The target was bacterial uL18, a protein of the large ribosomal subunit. The site lay across a β-sheet and its adjoining loops, where aromatic and aliphatic side chains were interspersed with polar groups and bordered by charged ones.

Target sequence: MKITSSHKSIKRERRHKRIRSQVVGAAERPRLAVFRSNRYIYAQIINDATGSTIVSASDIKIKKGTKVERANIVGATIAGLATKANVMQVVFDRGGFNYTGRVKALADAARGAGLIF

The starting design was a 72-residue minibinder that faced this site with three strands.

Starting sequence: DEELYPIFVNFFHEGPLIYLILEVRGNKVIIDHYRPSEKYKDAVISKEEVEKIAKEIAEKLGLEYVKEEEEQ

All structures were computed, and every statement about binding is a prediction drawn from a modeled interface, not a measurement. Each candidate introduced substitutions into the best binder so far, called the baseline, and these were carried forward only if it improved on that baseline.

## Candidate 1: positions 8 and 38

The variant with Phe8 to Thr and Glu38 to Asp was expected to bind far more weakly than the starting design. On the binder's first strand, Phe8 had rested against target Tyr42, Gln44 and Ser56, while loop residue Glu38 lay near the like-charged target Asp93. The variant could not be placed reliably. Since Asp kept the charge, loss of the broad aromatic surface seemed the likelier cause, although the substitutions were not separated.

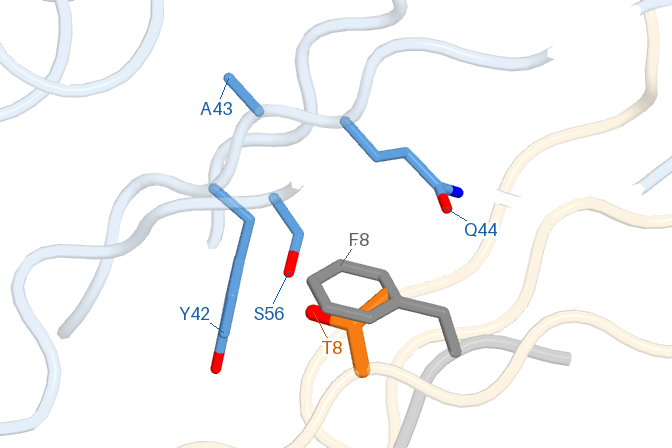
Phe8 to Thr, overlaid on the earlier pose, with the old side chain gray, the new one orange, and target Tyr42, Ala43, Gln44 and Ser56 blue. Dashes in these pictures mark polar contacts in a single prediction; the text goes by what most predictions agree on, which may be fewer bonds.

## Candidate 2: positions 5 and 38

With Tyr5 to Met and Glu38 to His, the binder was predicted to engage the target much less readily. Tyr5, on the first strand, had only grazed target Ile60, and His removed a negative charge near target Asp93. Neither contact explained why the model no longer gave a dependable binding arrangement.

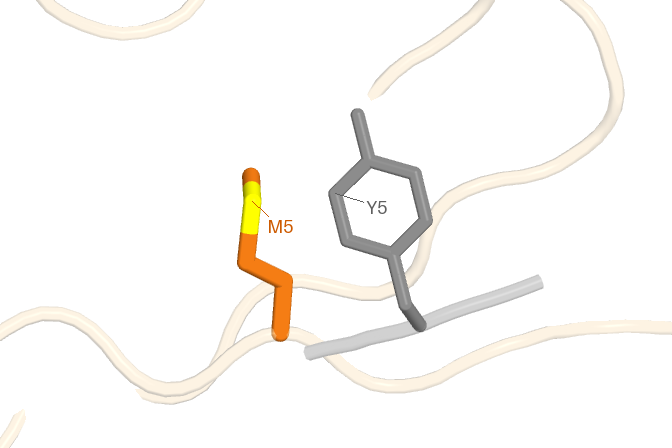
Tyr5 to Met, overlaid on the earlier pose, with no target residue close enough to draw.

## Candidate 3: position 71

Glu71 to Phe was predicted to enhance affinity relative to the baseline. This loop position had made no lasting contact, and the new ring merely brushed target Arg39, while binder Glu23 began to pack against target Tyr40. The benefit may therefore have been indirect, through a closer fit to that target loop. Phe71 was retained.

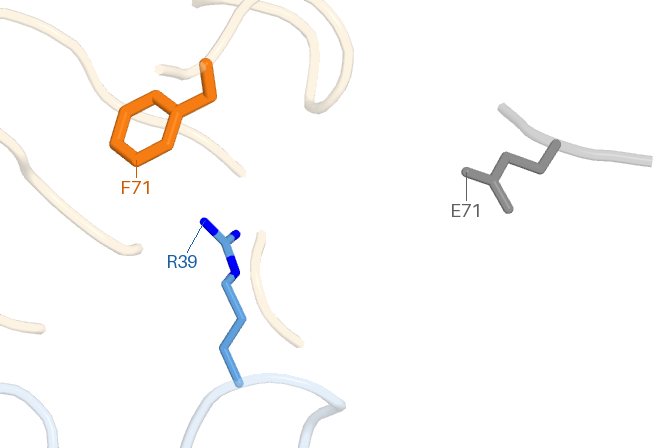
Glu71 to Phe beside target Arg39, with the old binder overlaid on the new pose.

## Candidate 4: position 19

Against the baseline, Tyr19 to Thr bound better in the model. On the second strand, the tyrosine had packed against target Phe35 and Ile46; threonine kept the Phe35 contact and hydrogen-bonded to target Gln44. A short, strand-favoring side chain bearing both a methyl and a hydroxyl plausibly suited this mixed surface.

The surroundings also adjusted. Binder Asn10 gained a hydrogen bond to the backbone of target Gly51, and binder Phe12 exchanged target Ile46 for Thr50. Binder Leu17 replaced Pro16 against target Asp48, while binder Glu23 left target Tyr40. Thr19 was carried forward.

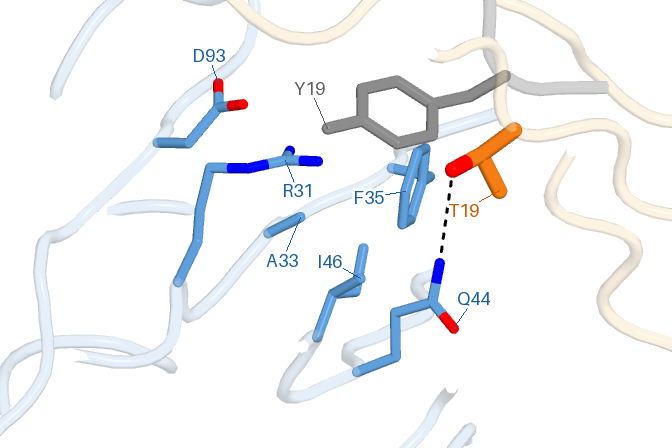
Tyr19 to Thr among target Arg31, Ala33, Phe35, Gln44, Ile46 and Asp93.

## Candidate 5: position 17

The Leu17 to Thr variant was expected to show much weaker binding than the baseline. The second-strand leucine had covered target Ile46, Asp48 and Gly51. Threonine still touched Ile46 and formed hydrogen bonds with target Arg31 and Asp48, partly through backbone atoms. However, the binder shifted, and its Arg35 lost contacts with target Val34, Phe35 and Gly95. The new polar bonds apparently did not repay that displacement.

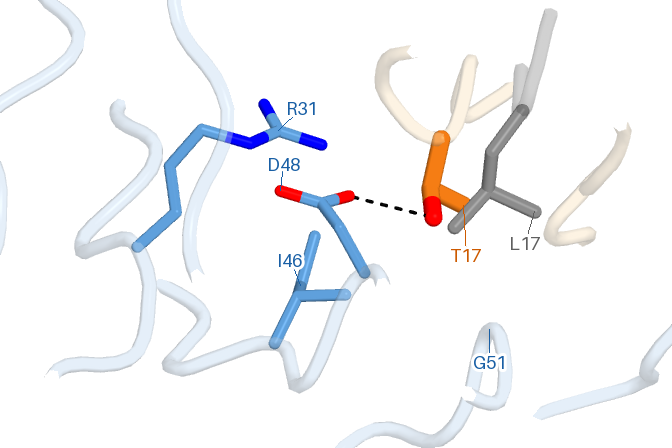
Leu17 to Thr near target Arg31, Ile46, Asp48 and Gly51, with the old binder overlaid on the new pose.

## Candidate 6: positions 2 and 33

Carrying Glu2 to Asp and His33 to Val, the binder was predicted to engage the target more readily. Asp2 brought a previously unengaged loop position into marginal contact with target Lys61. On the third strand, His33 had lain against target Phe35, whereas Val33 met target Tyr42. Binder Glu23 also regained target Tyr40, now with a hydrogen bond. Valine's strand preference and nonpolar surface may have helped, but its contribution was not isolated. Both substitutions were kept.

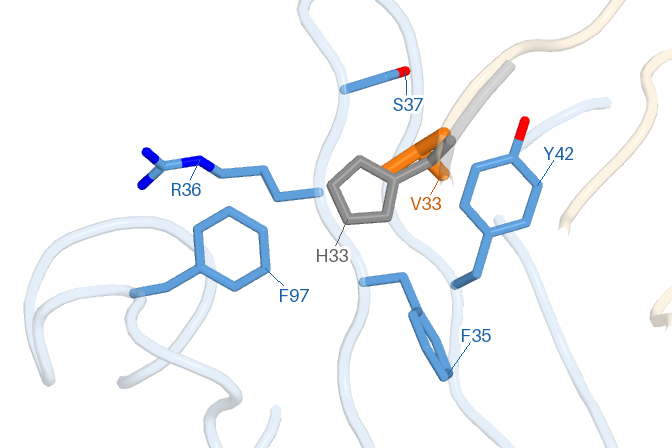
His33 to Val among target Phe35, Arg36, Ser37, Tyr42 and Phe97.

## Candidate 7: positions 23 and 25

Glu23 to His with Arg25 to Leu was predicted to reduce affinity sharply. Both lay on the second strand. Glu23 had formed a salt bridge with target Arg39 and a hydrogen bond with target Tyr40. Histidine lost both, though it maintained packing and hydrogen-bonded to target Tyr42. Leu25 removed a positive charge near Arg39 but found no partner. Any relief of repulsion was evidently outweighed, and either substitution could have been responsible.

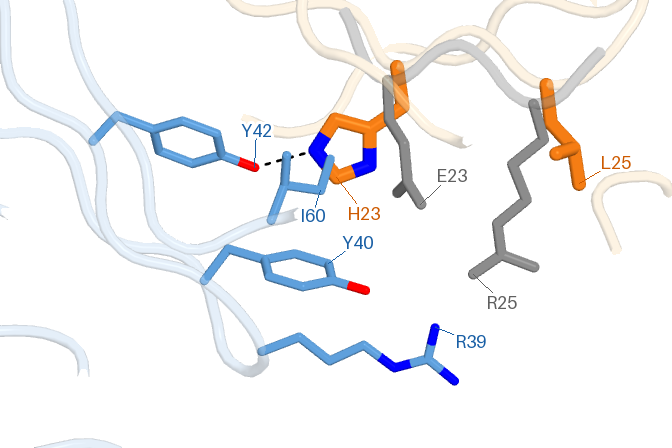
Glu23 to His and Arg25 to Leu, with target Arg39, Tyr40, Tyr42 and Ile60.

## Candidate 8: position 32

Compared with the baseline, Asp32 to Pro bound worse in the model. The third-strand aspartate had hydrogen-bonded to target Ser37 and Tyr42, which proline scarcely reached. Binder Glu23 also lost its polar links, although binder Leu4 and Phe8 gained packing. Proline offers those hydroxyls no side-chain partner and tends to distort strands, either of which could account for the decline.

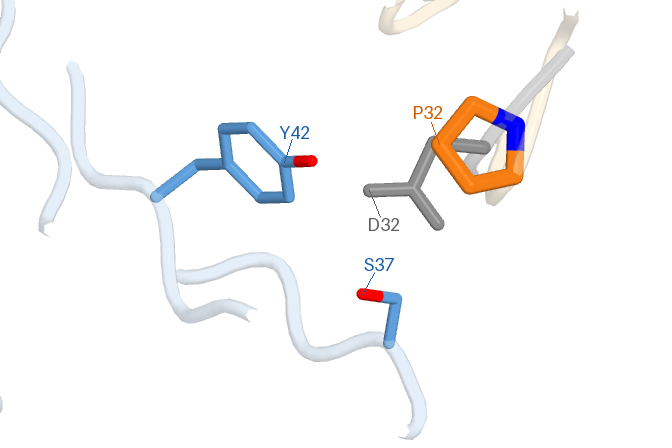
Asp32 to Pro beside target Ser37 and Tyr42, with the old binder overlaid on the new pose.

## Candidate 9: positions 4 and 67

The variant with Leu4 to Ile and Lys67 to Gly was expected to bind on par with the baseline. On the first strand, isoleucine lay against target Ile60 as leucine had, suggesting that either aliphatic shape sufficed. Binder loop position 67 had no persistent contact before or after. Neither substitution was adopted.

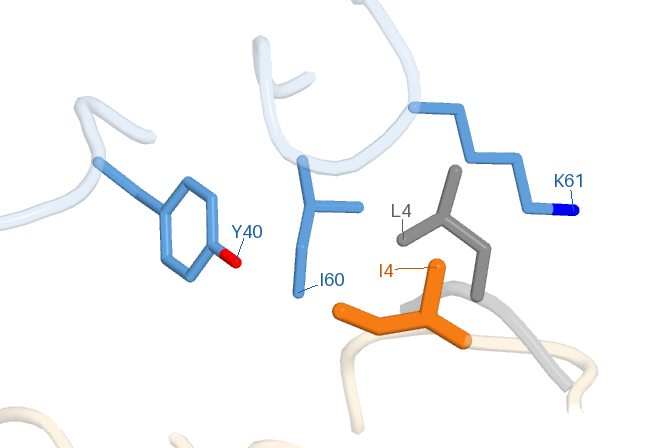
Leu4 to Ile near target Tyr40, Ile60 and Lys61.

## Candidate 10: positions 6 and 23

With Pro6 to Trp and Glu23 to Leu, the binder was predicted to engage the target less readily. Tryptophan kept the first-strand proline's contacts with target Tyr42 and Ile60 and reached further, to Ala57, Ser58 and the target's N-terminal segment. Leu23 preserved packing but not the glutamate's polar bonds. Elsewhere, binder Arg35 and Glu38 lost hydrogen bonds at target Asp93 and Arg94, so the added bulk may have come at the expense of the overall fit.

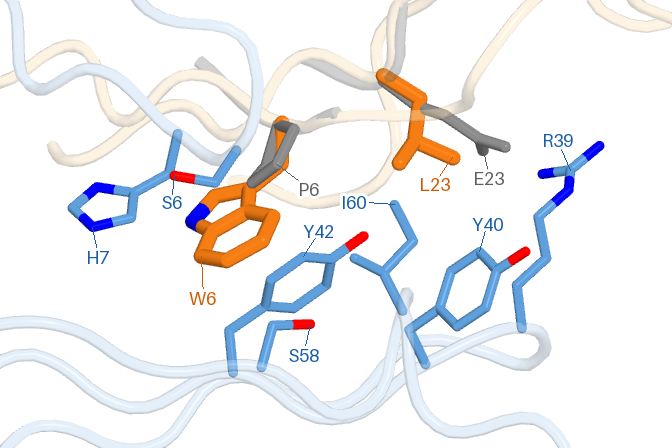
Pro6 to Trp and Glu23 to Leu in the new pose, with target residues including Ser6, His7, Arg39, Tyr40, Tyr42 and Ile60.

## Candidate 11: position 23

Glu23 to Tyr was predicted to preserve affinity. Tyrosine still packed against target Tyr40 and Ile60, but gave up the hydrogen bond to Tyr40 and the salt bridge to target Arg39. Those bonds thus appeared replaceable, perhaps by aromatic packing, and their loss alone could not explain the earlier declines. The baseline kept Glu23.

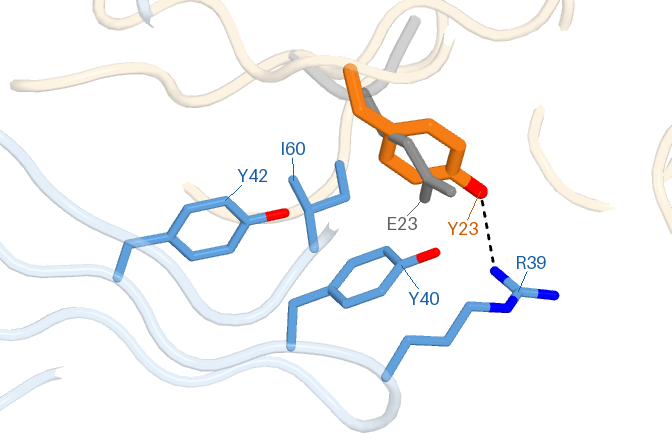
Glu23 to Tyr near target Arg39, Tyr40, Tyr42 and Ile60, with the old binder overlaid on the new pose.

## Candidate 12: positions 5 and 12

Against the baseline, Tyr5 to Glu with Phe12 to Tyr bound far worse in the model. Position 5 remained peripheral, grazing target Lys61, while Tyr12 turned a faint first-strand contact with target Asp48 into a hydrogen bond to its backbone. Binder Glu23 and Arg35, however, lost hydrogen bonds to target Tyr40 and Asp93, respectively. Both candidates that replaced Tyr5 fared badly, hinting at a structural role, though each carried another substitution.

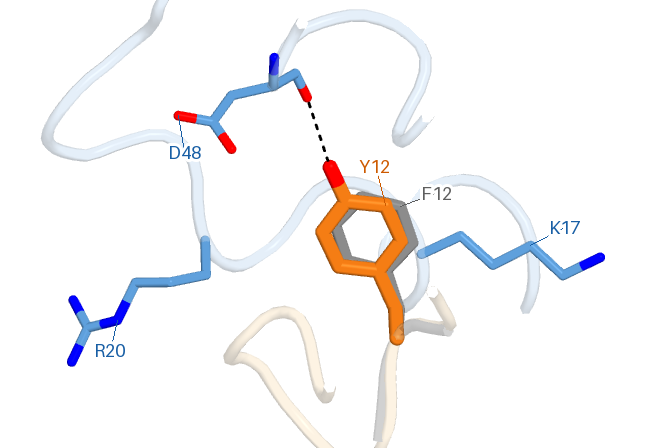
Phe12 to Tyr near target Lys17, Arg20 and Asp48, with the old binder overlaid on the new pose.

## Candidate 13: positions 37 and 57

The variant with Ser37 to Ala and Ile57 to Val was expected to bind more strongly than the baseline. In the binder's loop, alanine skimmed target Arg31 and Asp93 just as serine had, and helical position 57 stayed out of steady contact. Binder Phe8 gained packing with target Ala43, while binder Glu38 lost a hydrogen bond to the backbone of target Arg94. These small changes did not clearly explain the improvement. Both substitutions entered the baseline.

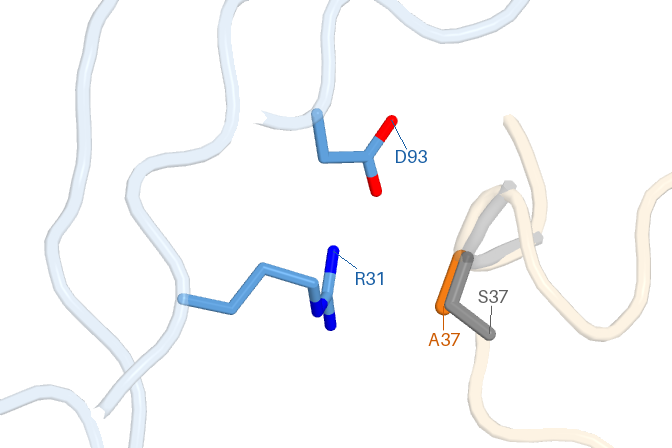
Ser37 to Ala beside target Arg31 and Asp93, with the old binder overlaid on the new pose.

## Candidate 14: positions 35 and 37

After Arg35 to Asn and Ala37 to Trp, the binder was predicted to engage the target less readily. From the third strand, Arg35 had formed a salt bridge with target Asp93 and hydrogen bonds to the target backbone at Val34 and Asp93. The shorter, neutral asparagine kept only packing with target Phe35 and Phe97. Trp37 spread over target Arg31, Asp48 and Asp93, and binder Glu38 gained a salt bridge to target Arg94, but these apparently did not replace arginine's reach and charge.

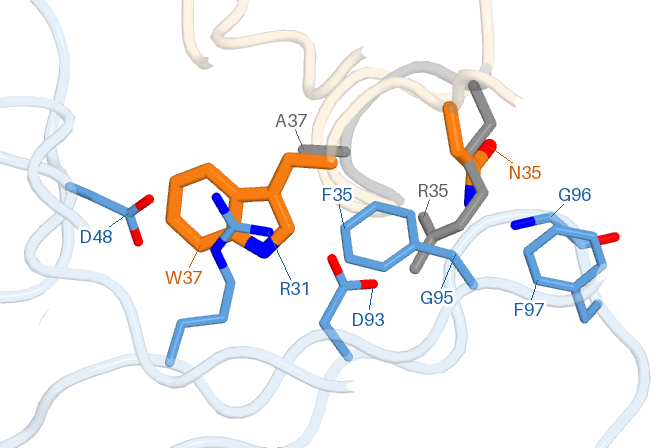
Arg35 to Asn and Ala37 to Trp, with target residues including Arg31, Phe35, Asp48, Asp93 and Phe97.

## Candidate 15: positions 10 and 32

Asn10 to Gly with Asp32 to Gln was predicted to reduce affinity severely. On the first strand, Asn10 had hydrogen-bonded to target Gln44, Thr53 and the Gly51 backbone, while Asp32 had engaged target Ser37 and Tyr42. No trustworthy placement emerged for the variant. Deleting one side chain and lengthening the other may have disrupted both polar networks.

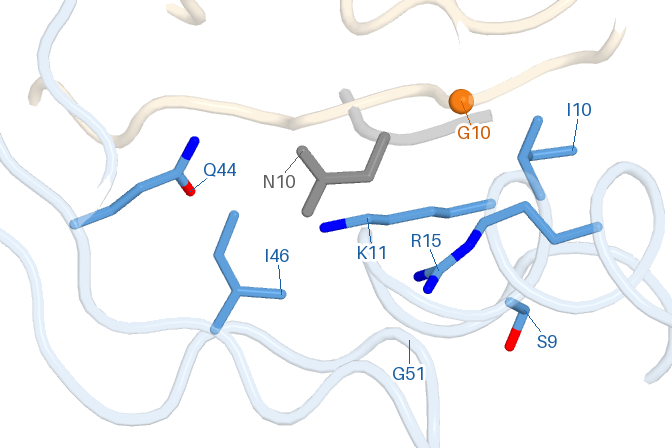
Asn10 to Gly, with target residues including Ser9, Arg15, Gln44, Ile46 and Gly51.

## Candidate 16: positions 17 and 23

Relative to the baseline, Leu17 to Phe with Glu23 to Phe bound much worse in the model. Phe17 kept target Gly51 but traded Asp48 for Ile46, and nearby binder Phe12 lost target Thr50 and Gly51. Phe23 packed against target Arg39, Tyr40 and Ile60 without polar bonds. New contacts also appeared at the target's N-terminus. Because position 23 had tolerated tyrosine, crowding at 17 was a plausible but unproven cause.

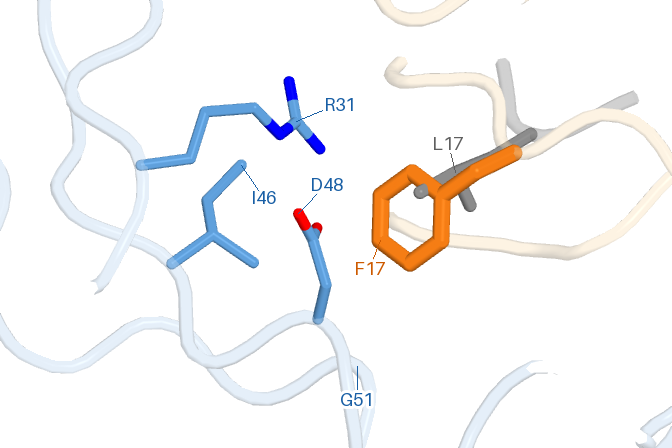
Leu17 to Phe among target Arg31, Ile46, Asp48 and Gly51.

## Candidate 17: position 60

The Lys60 to Glu variant was expected to bind about as well as the baseline. Reversing the charge gave this previously unengaged helical position a salt bridge with target Arg12. Such peripheral ion pairs often gain little over hydration by water, which may explain the neutral result. Lys60 was kept.

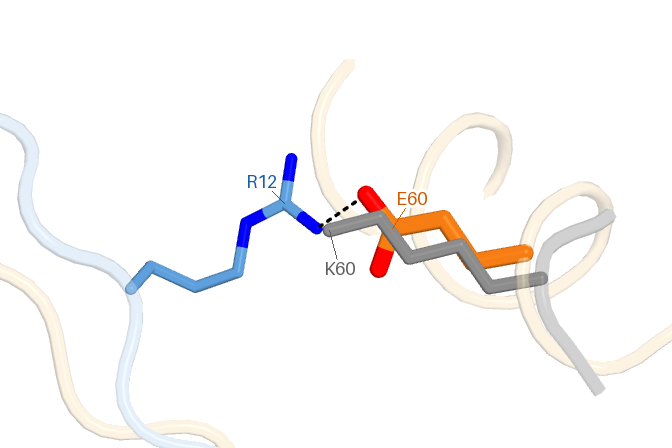
Lys60 to Glu beside target Arg12.

## Candidate 18: positions 8 and 11

With Phe8 to Asn and Phe11 to Gln, the binder was predicted to engage the target far less readily. Phe8 had covered target Tyr42, Ala43, Gln44 and Ser56, whereas Phe11, on the same strand, had no regular target partner. The variant's placement was uncertain. This again suggested a need for the ring at position 8, although Phe11 might also have supported the binder's fold.

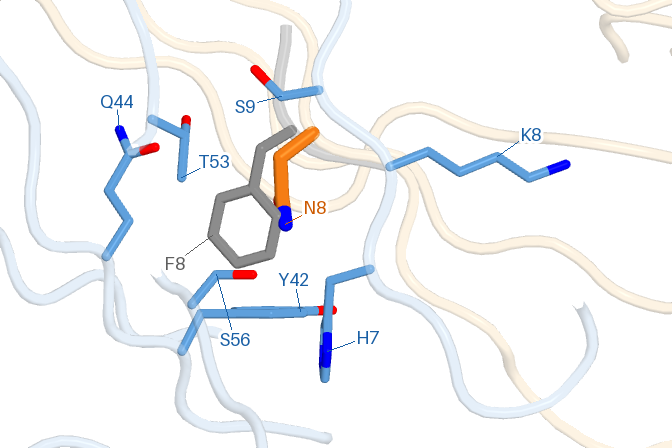
Phe8 to Asn, overlaid on the earlier pose, with target residues including Tyr42, Gln44, Thr53 and Ser56.

## Candidate 19: position 50

Val50 to Ala was predicted to reduce affinity greatly. Neither side chain at this helical position made sustained contact with the target. Binder Phe8 lost target Ala43, while binder Leu17 and Leu61 picked up target Ile46 and Ile3, respectively. These contacts did not account for so large a decline; poorer packing within the binder was one possibility.

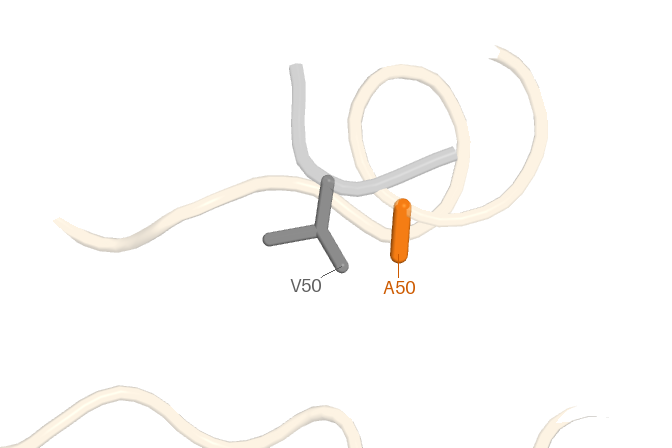
Val50 to Ala, with no target residue close enough to draw.

## The resulting design

Candidate 13 was the best overall, with far stronger predicted binding than the starting design and a confidently modeled interface. It carried Glu2 to Asp, Tyr19 to Thr, His33 to Val, Ser37 to Ala, Ile57 to Val and Glu71 to Phe.

Final sequence: DDELYPIFVNFFHEGPLITLILEVRGNKVIIDVYRPAEKYKDAVISKEEVEKIAKEVAEKLGLEYVKEEEFQ

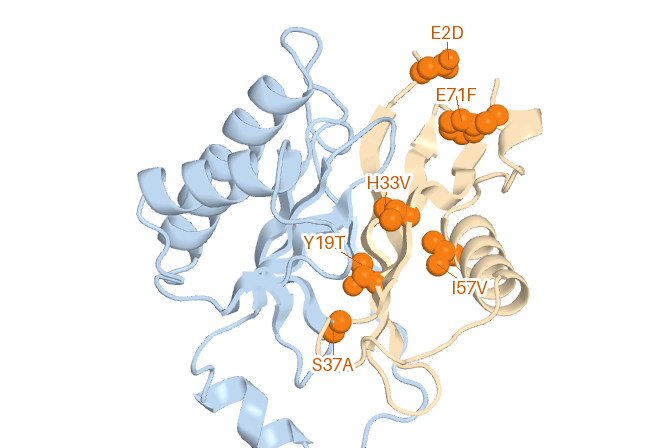
The final complex, with the target pale blue, the binder pale orange, and side chains that differ from the start as orange spheres.

The predictions favored nonpolar packing across the target's sheet: an aromatic ring at binder position 8 over target Tyr42 and Gln44, leucine at 17 beside target Asp48 and Gly51, and compact aliphatic residues at 4, 6, 21 and 33 around target Phe35, Tyr42 and Ile60. Among these belonged short hydrogen-bonding side chains, with binder Asn10 and Thr19 meeting target Gln44, and binder Asp32 meeting target Ser37 and Tyr42. The long, positive binder Arg35 complemented target Asp93, while binder position 23 accepted either glutamate or tyrosine against target Tyr40.

The predictions disfavored threonine at binder position 17, proline at 32 and alanine at 50. With less certainty, because the substitutions came in pairs, they also argued against small polar residues at 8, added bulk at 6 or 17, and removal of binder Tyr5, Asn10 or Arg35. An extra contact was not enough to raise predicted affinity, and several candidates that gained one lost ground elsewhere in the interface.